Nanobody edits against a Comamonas phage tail assembly protein

The target is a phage tail assembly protein from Comamonas, possibly a single domain of it.

Target sequence: MQTAEQITAGAAPDPSQVNPVELNTVTLQQPIKRGDTTITKVQLRVPLGGALRGIVLPELMHMQADAIMLVLPRITTPTLVKQEVENMHPADLVACGAMITRFLVPDSVMESLQQ

Starting nanobody, numbered sequentially along the chain: QVKLEESGGGLVQAGGSLRLSCAASERASRIFAMAWFRQAPGAEREFVAVIHWFFGSTYYADSVKGRFTISRDNAKVTVYLQMNNLKREDTAVYFCAVQVNVGFLKKPEYFDYWGQGTQVTVSS

In silico complex, binder last:
Amino acid sequence: MQTAEQITAGAAPDPSQVNPVELNTVTLQQPIKRGDTTITKVQLRVPLGGALRGIVLPELMHMQADAIMLVLPRITTPTLVKQEVENMHPADLVACGAMITRFLVPDSVMESLQQ
Amino acid sequence: QVKLEESGGGLVQAGGSLRLSCAASERASRIFAMAWFRQAPGAEREFVAVIHWFFGSTYYADSVKGRFTISRDNAKVTVYLQMNNLKREDTAVYFCAVQVNVGFLKKPEYFDYWGQGTQVTVSS
Repeated sequence: MQTAEQITAGAAPDPSQVNPVELNTVTLQQPIKRGDTTITKVQLRVPLGGALRGIVLPELMHMQADAIMLVLPRITTPTLVKQEVENMHPADLVACGAMITRFLVPDSVMESLQQ
Repeated sequence: QVKLEESGGGLVQAGGSLRLSCAASERASRIFAMAWFRQAPGAEREFVAVIHWFFGSTYYADSVKGRFTISRDNAKVTVYLQMNNLKREDTAVYFCAVQVNVGFLKKPEYFDYWGQGTQVTVSS
């Protein structure tokens, strides 16, 4: 219900704005075209140990592009394929990396890194 | 789920200063950005300032650049807006907003949780 309250003080709530807040999504600066369809937003899942196989964790935690690109196909909805991730706009890759970092690092460590 | 409480609004003379505060209830680890928007009577809500929570980078509307400063306290999960050299056109309700899903930083539809707003009135 929080979305209806965020619109304006003087406007009646729009029923379409009571939808629940989605979690762990990245709206793409450059949408990804897939034939006749367009991916404008991806949802990221927490990468469990199987999704991290073959990933050098310090590289992923420091947002190295190769590590981000290896993990994204394993944790995105819709599932992104290798070619799409390799051609992703740099700002979108960074946004995905930032979200992945939030999944991997405890809150206390994240607070230290952000100071 | 995230609750936002704004404070610090009020009446001030032109040329004066005010400092707004907005505390988020918790879950600093889920915040990607916090922003201030404002809405004057009969106008659309407009972007004022935003701070990226992970990187600490800040962005401002052209109309407030050089006069307003957004800052944060990570431990209190609180964002501030220092407003200097206030002008009559700065009169508005100021809203705090939080982005927990990454999106565009200056557009209100990409902010997921909002405060109730705090009135700022700049008199002559």

All structures and binding effects here are computed estimates, untested by experiment.

Round 1 puts glycine in place of both Val102 and Leu105 in the binder's CDR3. Owing to these edits, the complex is predicted to strengthen greatly. Gly102 gives up packing against the target's Val26 but keeps the backbone hydrogen bonds to Thr25 and Thr27 in that strand. Position 105 has no steady contact before or after. The binder shifts: its Phe104 settles on the target's helical Ala91 and Val94, and its Phe32 moves from Ala98, Met99 and Arg102 to Ala95. Removing side chains may let the loop seat better. This variant becomes the incumbent.

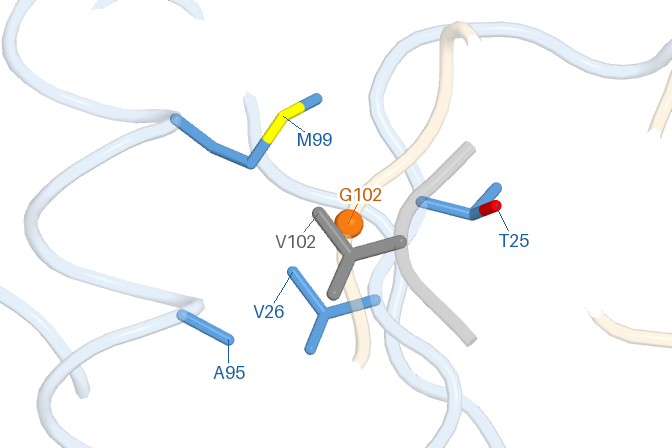
Glycine in place of Val102 near the target's Thr25, Val26, Ala95 and Met99, with the old side chain gray, the new residue orange and the target blue. In every panel, a dashed line is a polar contact in that particular model; the discussion ignores those that don't recur across predictions.

Round 2 tries serine in place of Trp53 in CDR2 and isoleucine in place of Tyr113 in CDR3. The variant looks like a worse binder than the incumbent in the model. Position 53 only grazes the target's Gln114 either way. Tyr113 rests on the target's Val21, and isoleucine loses that contact, perhaps for lack of reach. Both edits are dropped.

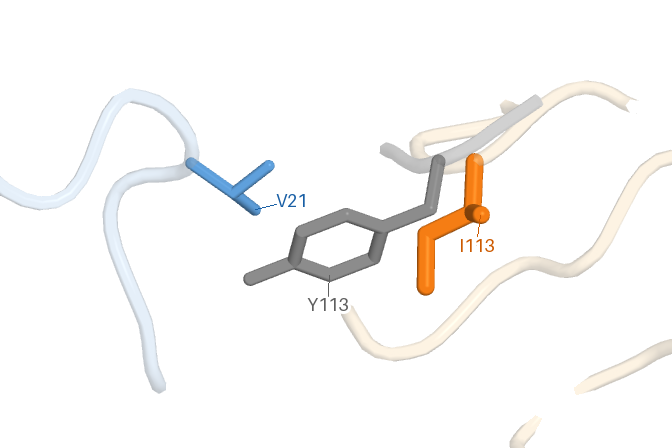
Isoleucine in place of Tyr113, with the target's Val21.

Round 3 has leucine in place of Phe54 in CDR2 and valine in place of Gly102. Against this target, the variant is predicted to be a far worse binder than the incumbent. It has no reliable pose to inspect. Phe54 normally covers the target's Met63 and Met110, whose flexible side chains suit an aromatic ring, while valine restores bulk at the strand pairing. Either edit could be responsible.

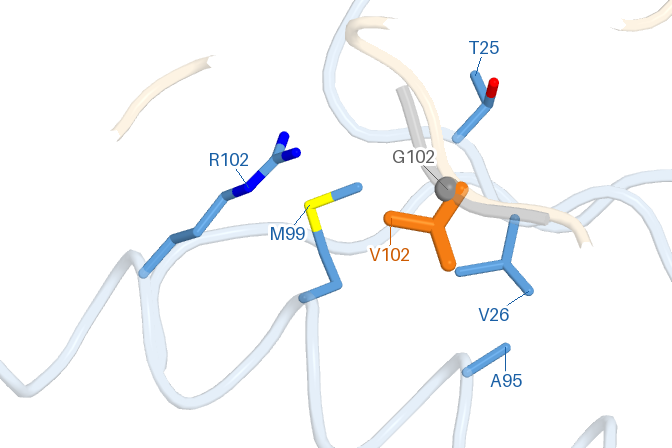
Valine in place of Gly102, with the target's Thr25, Val26, Ala95, Met99 and Arg102.

Round 4 brings alanine in place of Ser29 in CDR1 and asparagine in place of Glu109 in CDR3. Following these edits, the target is expected to be bound better than by the incumbent. Ala29 keeps serine's packing on the target's Asp107 and Met110 and adds Glu111, to which the binder's Ala28 and Ala29 both gain backbone hydrogen bonds. Asn109 brushes the target's Thr27, where glutamate had no steady contact. A methyl group may sit more snugly than a hydroxyl against the target's helix, though the credit cannot be divided. Both edits pass into the new incumbent.

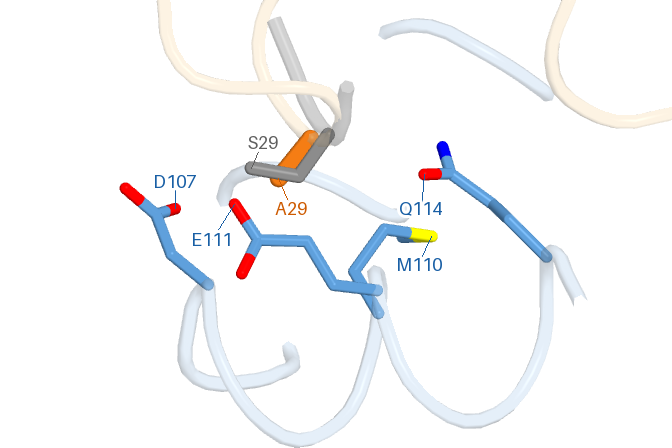
Alanine in place of Ser29, with the target's Asp107, Met110, Glu111 and Gln114.

Round 5 tests methionine in place of Tyr110 in CDR3. Under this edit, predicted binding is worse. Both side chains lie on the target's Thr27, but over in CDR1, Arg27 loses its salt bridge to the target's Glu111, and Ala28 and Ala29 lose their backbone bonds to it. The rigid ring may help hold the whole binder in position, so tyrosine stays.

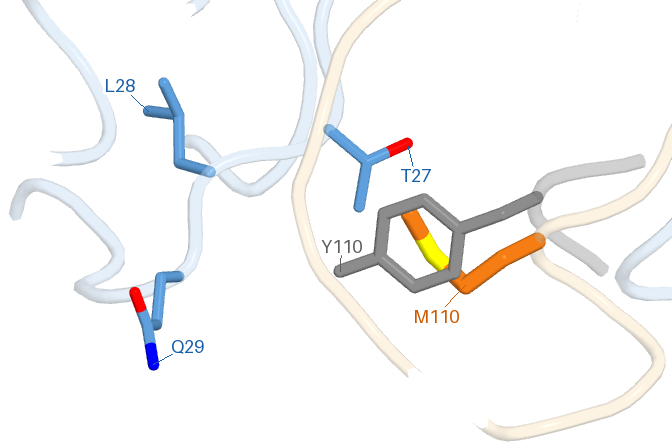
Methionine in place of Tyr110, with the target's Thr27, Leu28 and Gln29.

Round 6 puts leucine in place of Asn101 in CDR3. Incorporating it is predicted to reduce affinity sharply, and no dependable pose emerges. Asn101 hydrogen bonds to the backbone of the target's Glu22, Asn24 and Thr25 and packs against Leu23 and Thr25. Leucine is similar in size but has no amide, which probably leaves those backbone groups without a partner.

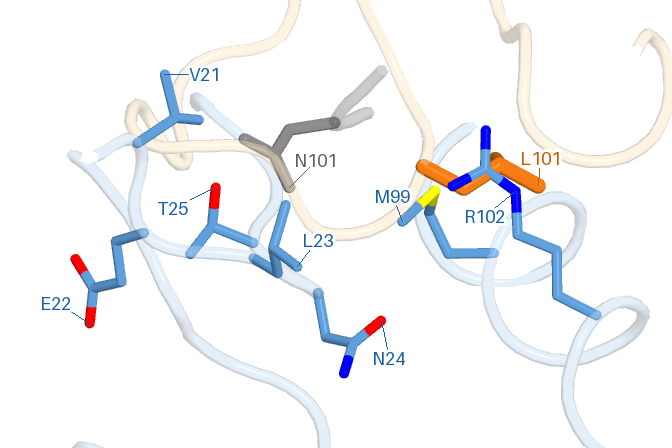
Leucine in place of Asn101, laid onto the incumbent's pose beside the target's Val21 through Thr25.

Round 7 combines histidine in place of Ala29 with tyrosine in place of Phe104. Owing to the pair, the modeled complex weakens. Tyr104 covers the same target residues as phenylalanine, Ala91, Val94 and Ala95, a nonpolar patch with little to offer a hydroxyl. His29 gains hydrogen bonds to the target's Asp107 and Gln114, but positions 28 and 29 lose their backbone bonds to Glu111, and the binder's Phe54 leaves the target's Met110. The larger residue may displace its neighbors.

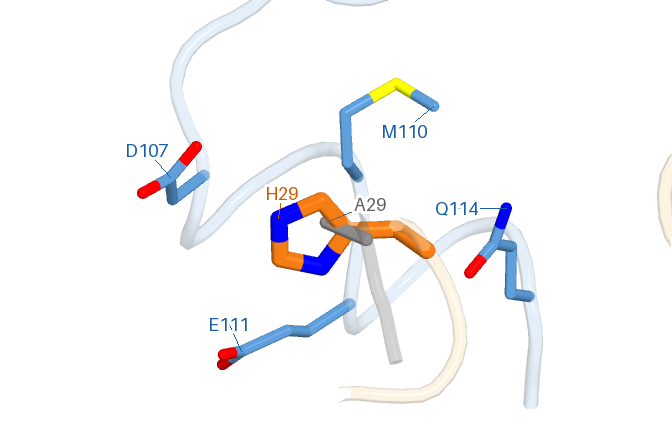
Histidine in place of Ala29, with the target's Asp107, Met110, Glu111 and Gln114.

Round 8 tries isoleucine in place of Phe55 in CDR2 and tryptophan in place of Asn101. The variant looks like a far worse binder in the prediction, which cannot place it with confidence. Phe55 normally packs on the target's Met63 and Val94. Losing the Asn101 amide could be enough, as in round 6, so little can be said about isoleucine.

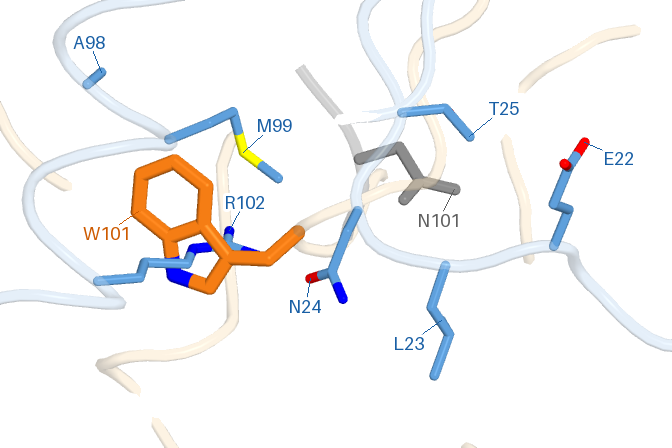
Tryptophan in place of Asn101, laid onto the incumbent's pose near the target's Glu22 through Thr25, Met99 and Arg102.

Round 9 has phenylalanine in place of Trp53. The variant is predicted to be a better binder of the target than the incumbent. Both rings only skim the target's Gln114, and the binder's framework residue Arg72 loses its hydrogen bond to that residue's backbone, so the contacts do not explain the gain. The edit is carried forward in a new incumbent.

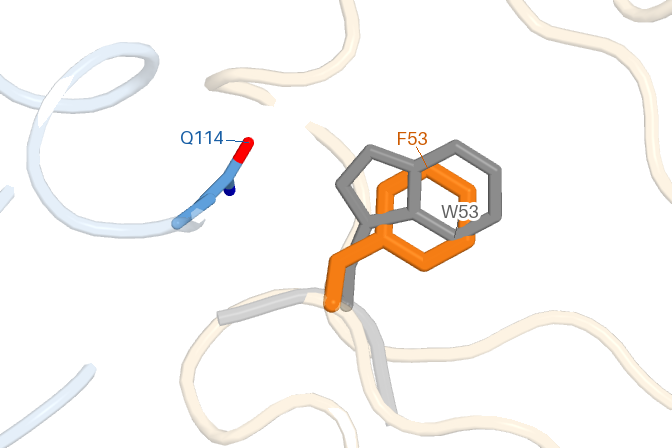
Phenylalanine in place of Trp53, with the target's Gln114.

Round 10 brings tyrosine in place of Val100 in CDR3. Following this edit, the target is expected to be bound worse than by the incumbent. Either residue makes a backbone hydrogen bond to the target's Arg102, and the ring adds no steady packing. The contacts leave the loss unexplained, and valine stays.

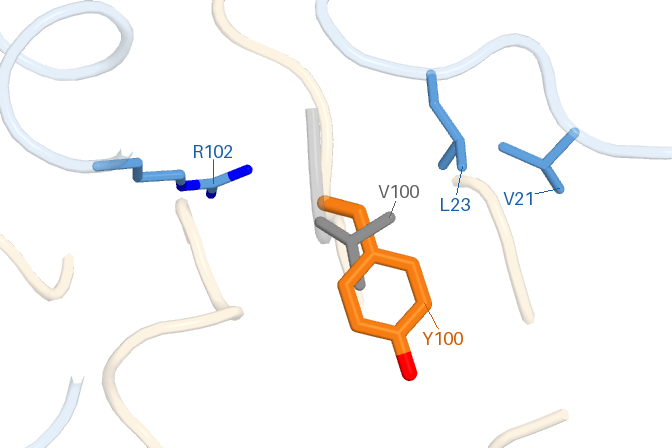
Tyrosine in place of Val100, with the target's Val21, Leu23 and Arg102.

Round 11 tests leucine in place of Ala28 and arginine in place of Phe53. Under these edits, computed binding is far worse. Ala28 packs on the target's Glu111 and makes backbone hydrogen bonds to Glu111 and Gln114, whereas leucine manages only a glancing contact with Glu111. Arg53 brings a positive charge near the target's Arg102. Both crowding and repulsion are plausible causes.

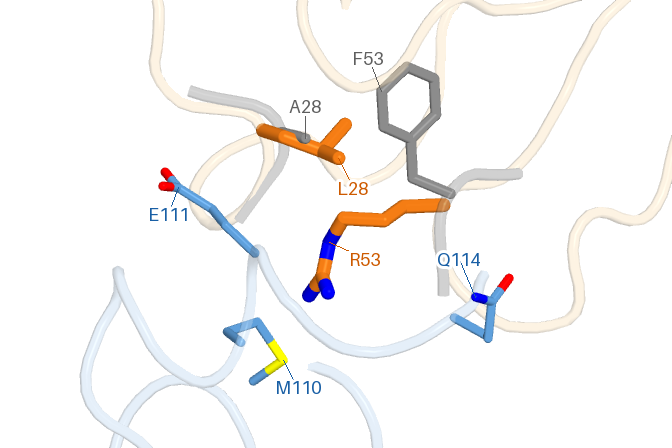
Leucine in place of Ala28 and arginine in place of Phe53, with the target's Met110, Glu111 and Gln114.

Round 12 puts phenylalanine in place of Gly102. Incorporating it is predicted to reduce affinity. The strand pairing survives and the ring packs on the target's Ala98, Met99 and Arg102. However, the binder's Arg30 and Val100 lose their backbone bonds to Arg102, and its Phe32 leaves the target's Ala95. The added packing seems to cost more elsewhere than it earns.

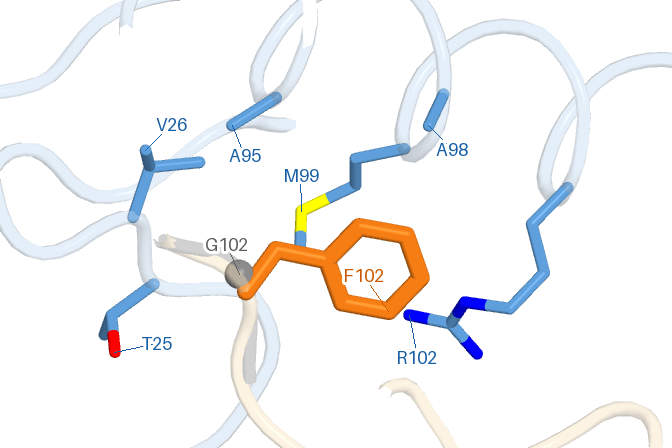
Phenylalanine in place of Gly102, with the target's Thr25, Val26, Ala95, Ala98, Met99 and Arg102.

Round 13 pairs histidine in place of Phe53 with tyrosine in place of Phe55. Owing to these edits, the complex is expected to weaken. His53 remains at the fringe of the target's Gln114, while Tyr55 keeps the target's Val94 but loses Met63. The binder's Ile31 gains a backbone bond to Gln114 and its Ala28 loses one to Glu111. Both rings are more polar, which may suit this largely hydrophobic area poorly.

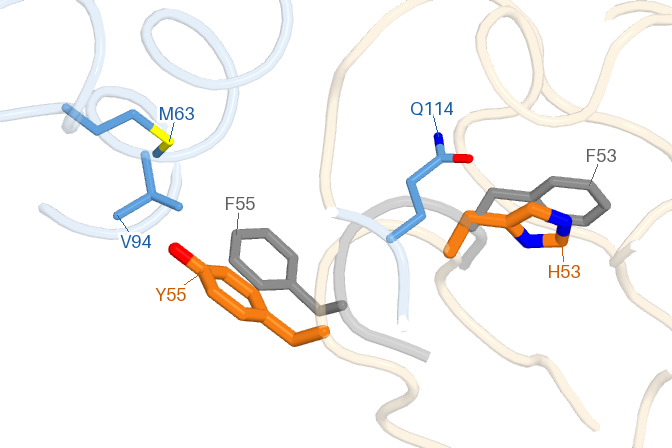
Histidine in place of Phe53 and tyrosine in place of Phe55, with the target's Met63, Val94 and Gln114.

Round 14 tries leucine in place of Phe53 and aspartate in place of Gly102. The variant looks like a far worse binder in the model and finds no convincing pose. Phe53 has little direct contact to lose, whereas aspartate would put a charge where the binder pairs with the target's strand, near nonpolar residues. That makes it the likelier culprit, though it is not tested alone.

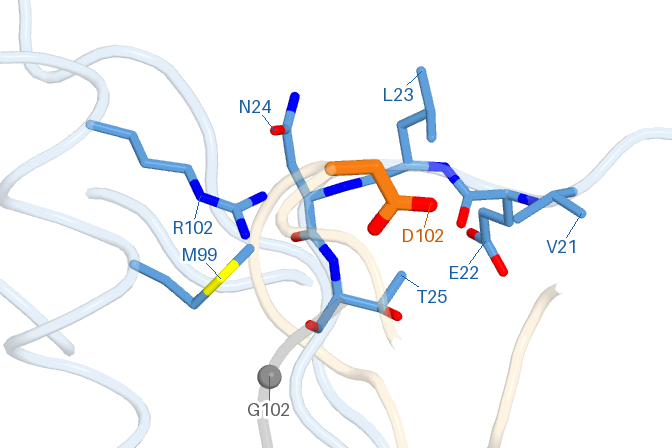
Aspartate in place of Gly102, laid onto the incumbent's pose near the target's Val21 through Thr25, Met99 and Arg102.

Round 15 has leucine in place of Arg27 and lysine in place of Arg30, both in CDR1. The variant is predicted to bind the target far worse than the incumbent. Lys30 preserves the salt bridge to the target's Asp107 and the backbone bond to Arg102. Leu27 loses arginine's salt bridges to Asp107 and Glu111, the pose shifts, and the binder's Ala28 lets go of Glu111 and Gln114. This suggests that Arg27 anchors the loop to the acidic helix.

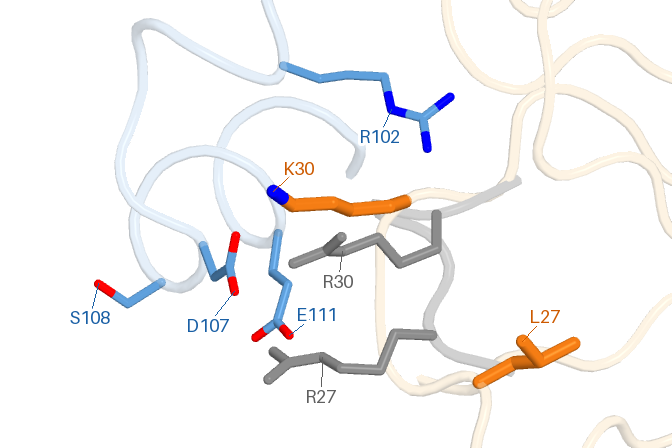
Leucine in place of Arg27 and lysine in place of Arg30, with the target's Arg102, Asp107, Ser108 and Glu111.

Round 16 brings alanine in place of Arg27 and glutamine in place of Gly103 in CDR3. Following these edits, the target is expected to be bound far worse, and the pose is uncertain. Alanine cannot form Arg27's salt bridges. Gly103 lightly touches the target's Val26, Thr27 and Ala95, where glutamine might not fit, so either edit could contribute.

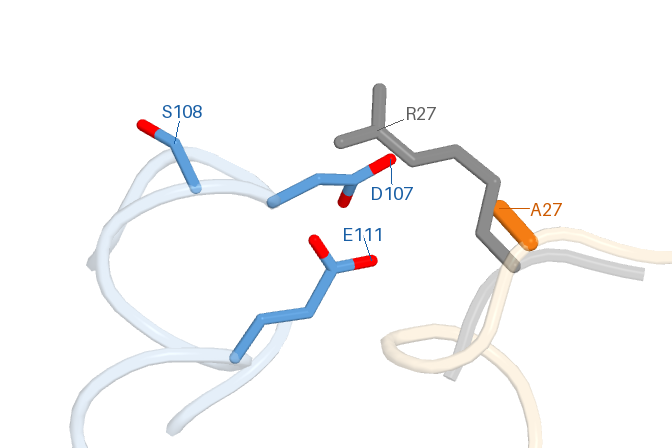
Alanine in place of Arg27, laid onto the incumbent's pose beside the target's Asp107, Ser108 and Glu111.

Round 17 tests valine in place of Gly102 and glutamate in place of Asn109, both starting residues. Under these edits, predicted binding is far worse. Glu109 loses the light contact with the target's Thr27. Val102 keeps the strand pairing and packs on the target's Ala95 and Met99, but the binder's Phe32 leaves Ala95, and its Ala28 and Arg30 lose backbone bonds to the target's Gln114 and Arg102, respectively. As in round 12, a side chain here appears to unsettle CDR1.

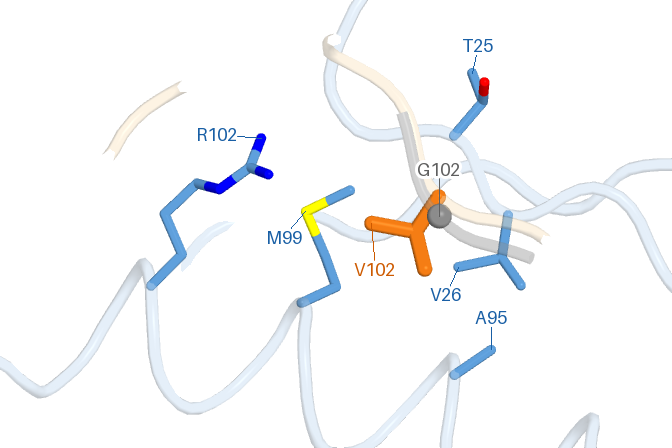
Valine in place of Gly102, with the target's Thr25, Val26, Ala95, Met99 and Arg102.

Round 18 puts serine in place of Ala29 and valine in place of Gly102. Incorporating them is predicted to reduce affinity sharply, leaving no trustworthy pose. Serine may disturb the fit against the target's Glu111, but valine is the common thread with rounds 3 and 17. Since the larger phenylalanine costs less, valine's branching next to the backbone may matter as well as bulk.

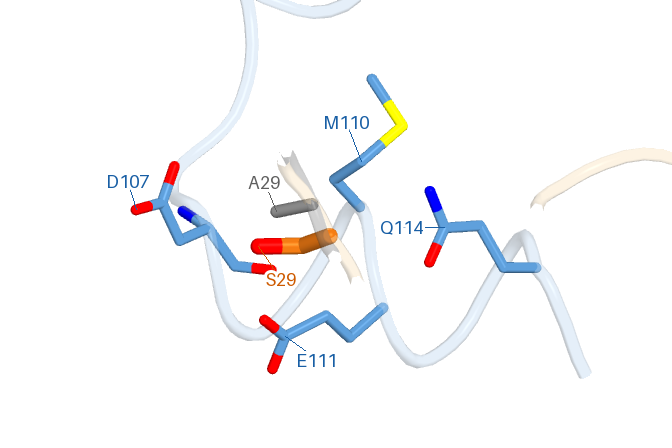
Serine in place of Ala29, laid onto the incumbent's pose beside the target's Asp107, Met110, Glu111 and Gln114.

The best design overall is the incumbent from round 9, carrying Ala29, Phe53, Gly102, Gly105 and Asn109. Its interface is modeled with confidence, and it is predicted to bind far better than the starting nanobody.

Final sequence: QVKLEESGGGLVQAGGSLRLSCAASERAARIFAMAWFRQAPGAEREFVAVIHFFFGSTYYADSVKGRFTISRDNAKVTVYLQMNNLKREDTAVYFCAVQVNGGFGKKPNYFDYWGQGTQVTVSS

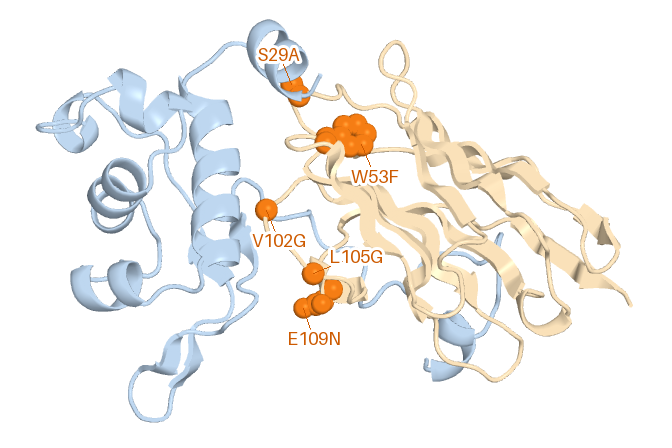
The final complex, with the target pale blue, the binder pale orange and the side chains that differ from the start as orange spheres.

For this target, the predictions favor a CDR3 that pairs closely with the strand at Thr25 and Thr27, using the binder's Asn101 for hydrogen bonds and Gly102 to leave room. In CDR1, they favor positive charges at 27 and 30 facing the target's acidic helix at Asp107 and Glu111, with small alanines at 28 and 29. The binder's Phe32, Phe54, Phe55 and Phe104 cover the target's nonpolar helical surface and Met63, while its Tyr110 and Tyr113 rest on the target's Thr27 and Val21. Phenylalanine is preferred at binder position 53 and valine at 100, for reasons the contacts do not reveal. The predictions argue against replacing the amide at 101, adding a side chain at 102 or removing the charge at 27, and more tentatively against bulk at 28 and 29 or more polar rings on the hydrophobic patch. New contacts appear to be a poor trade when they cost the backbone hydrogen bonds around them.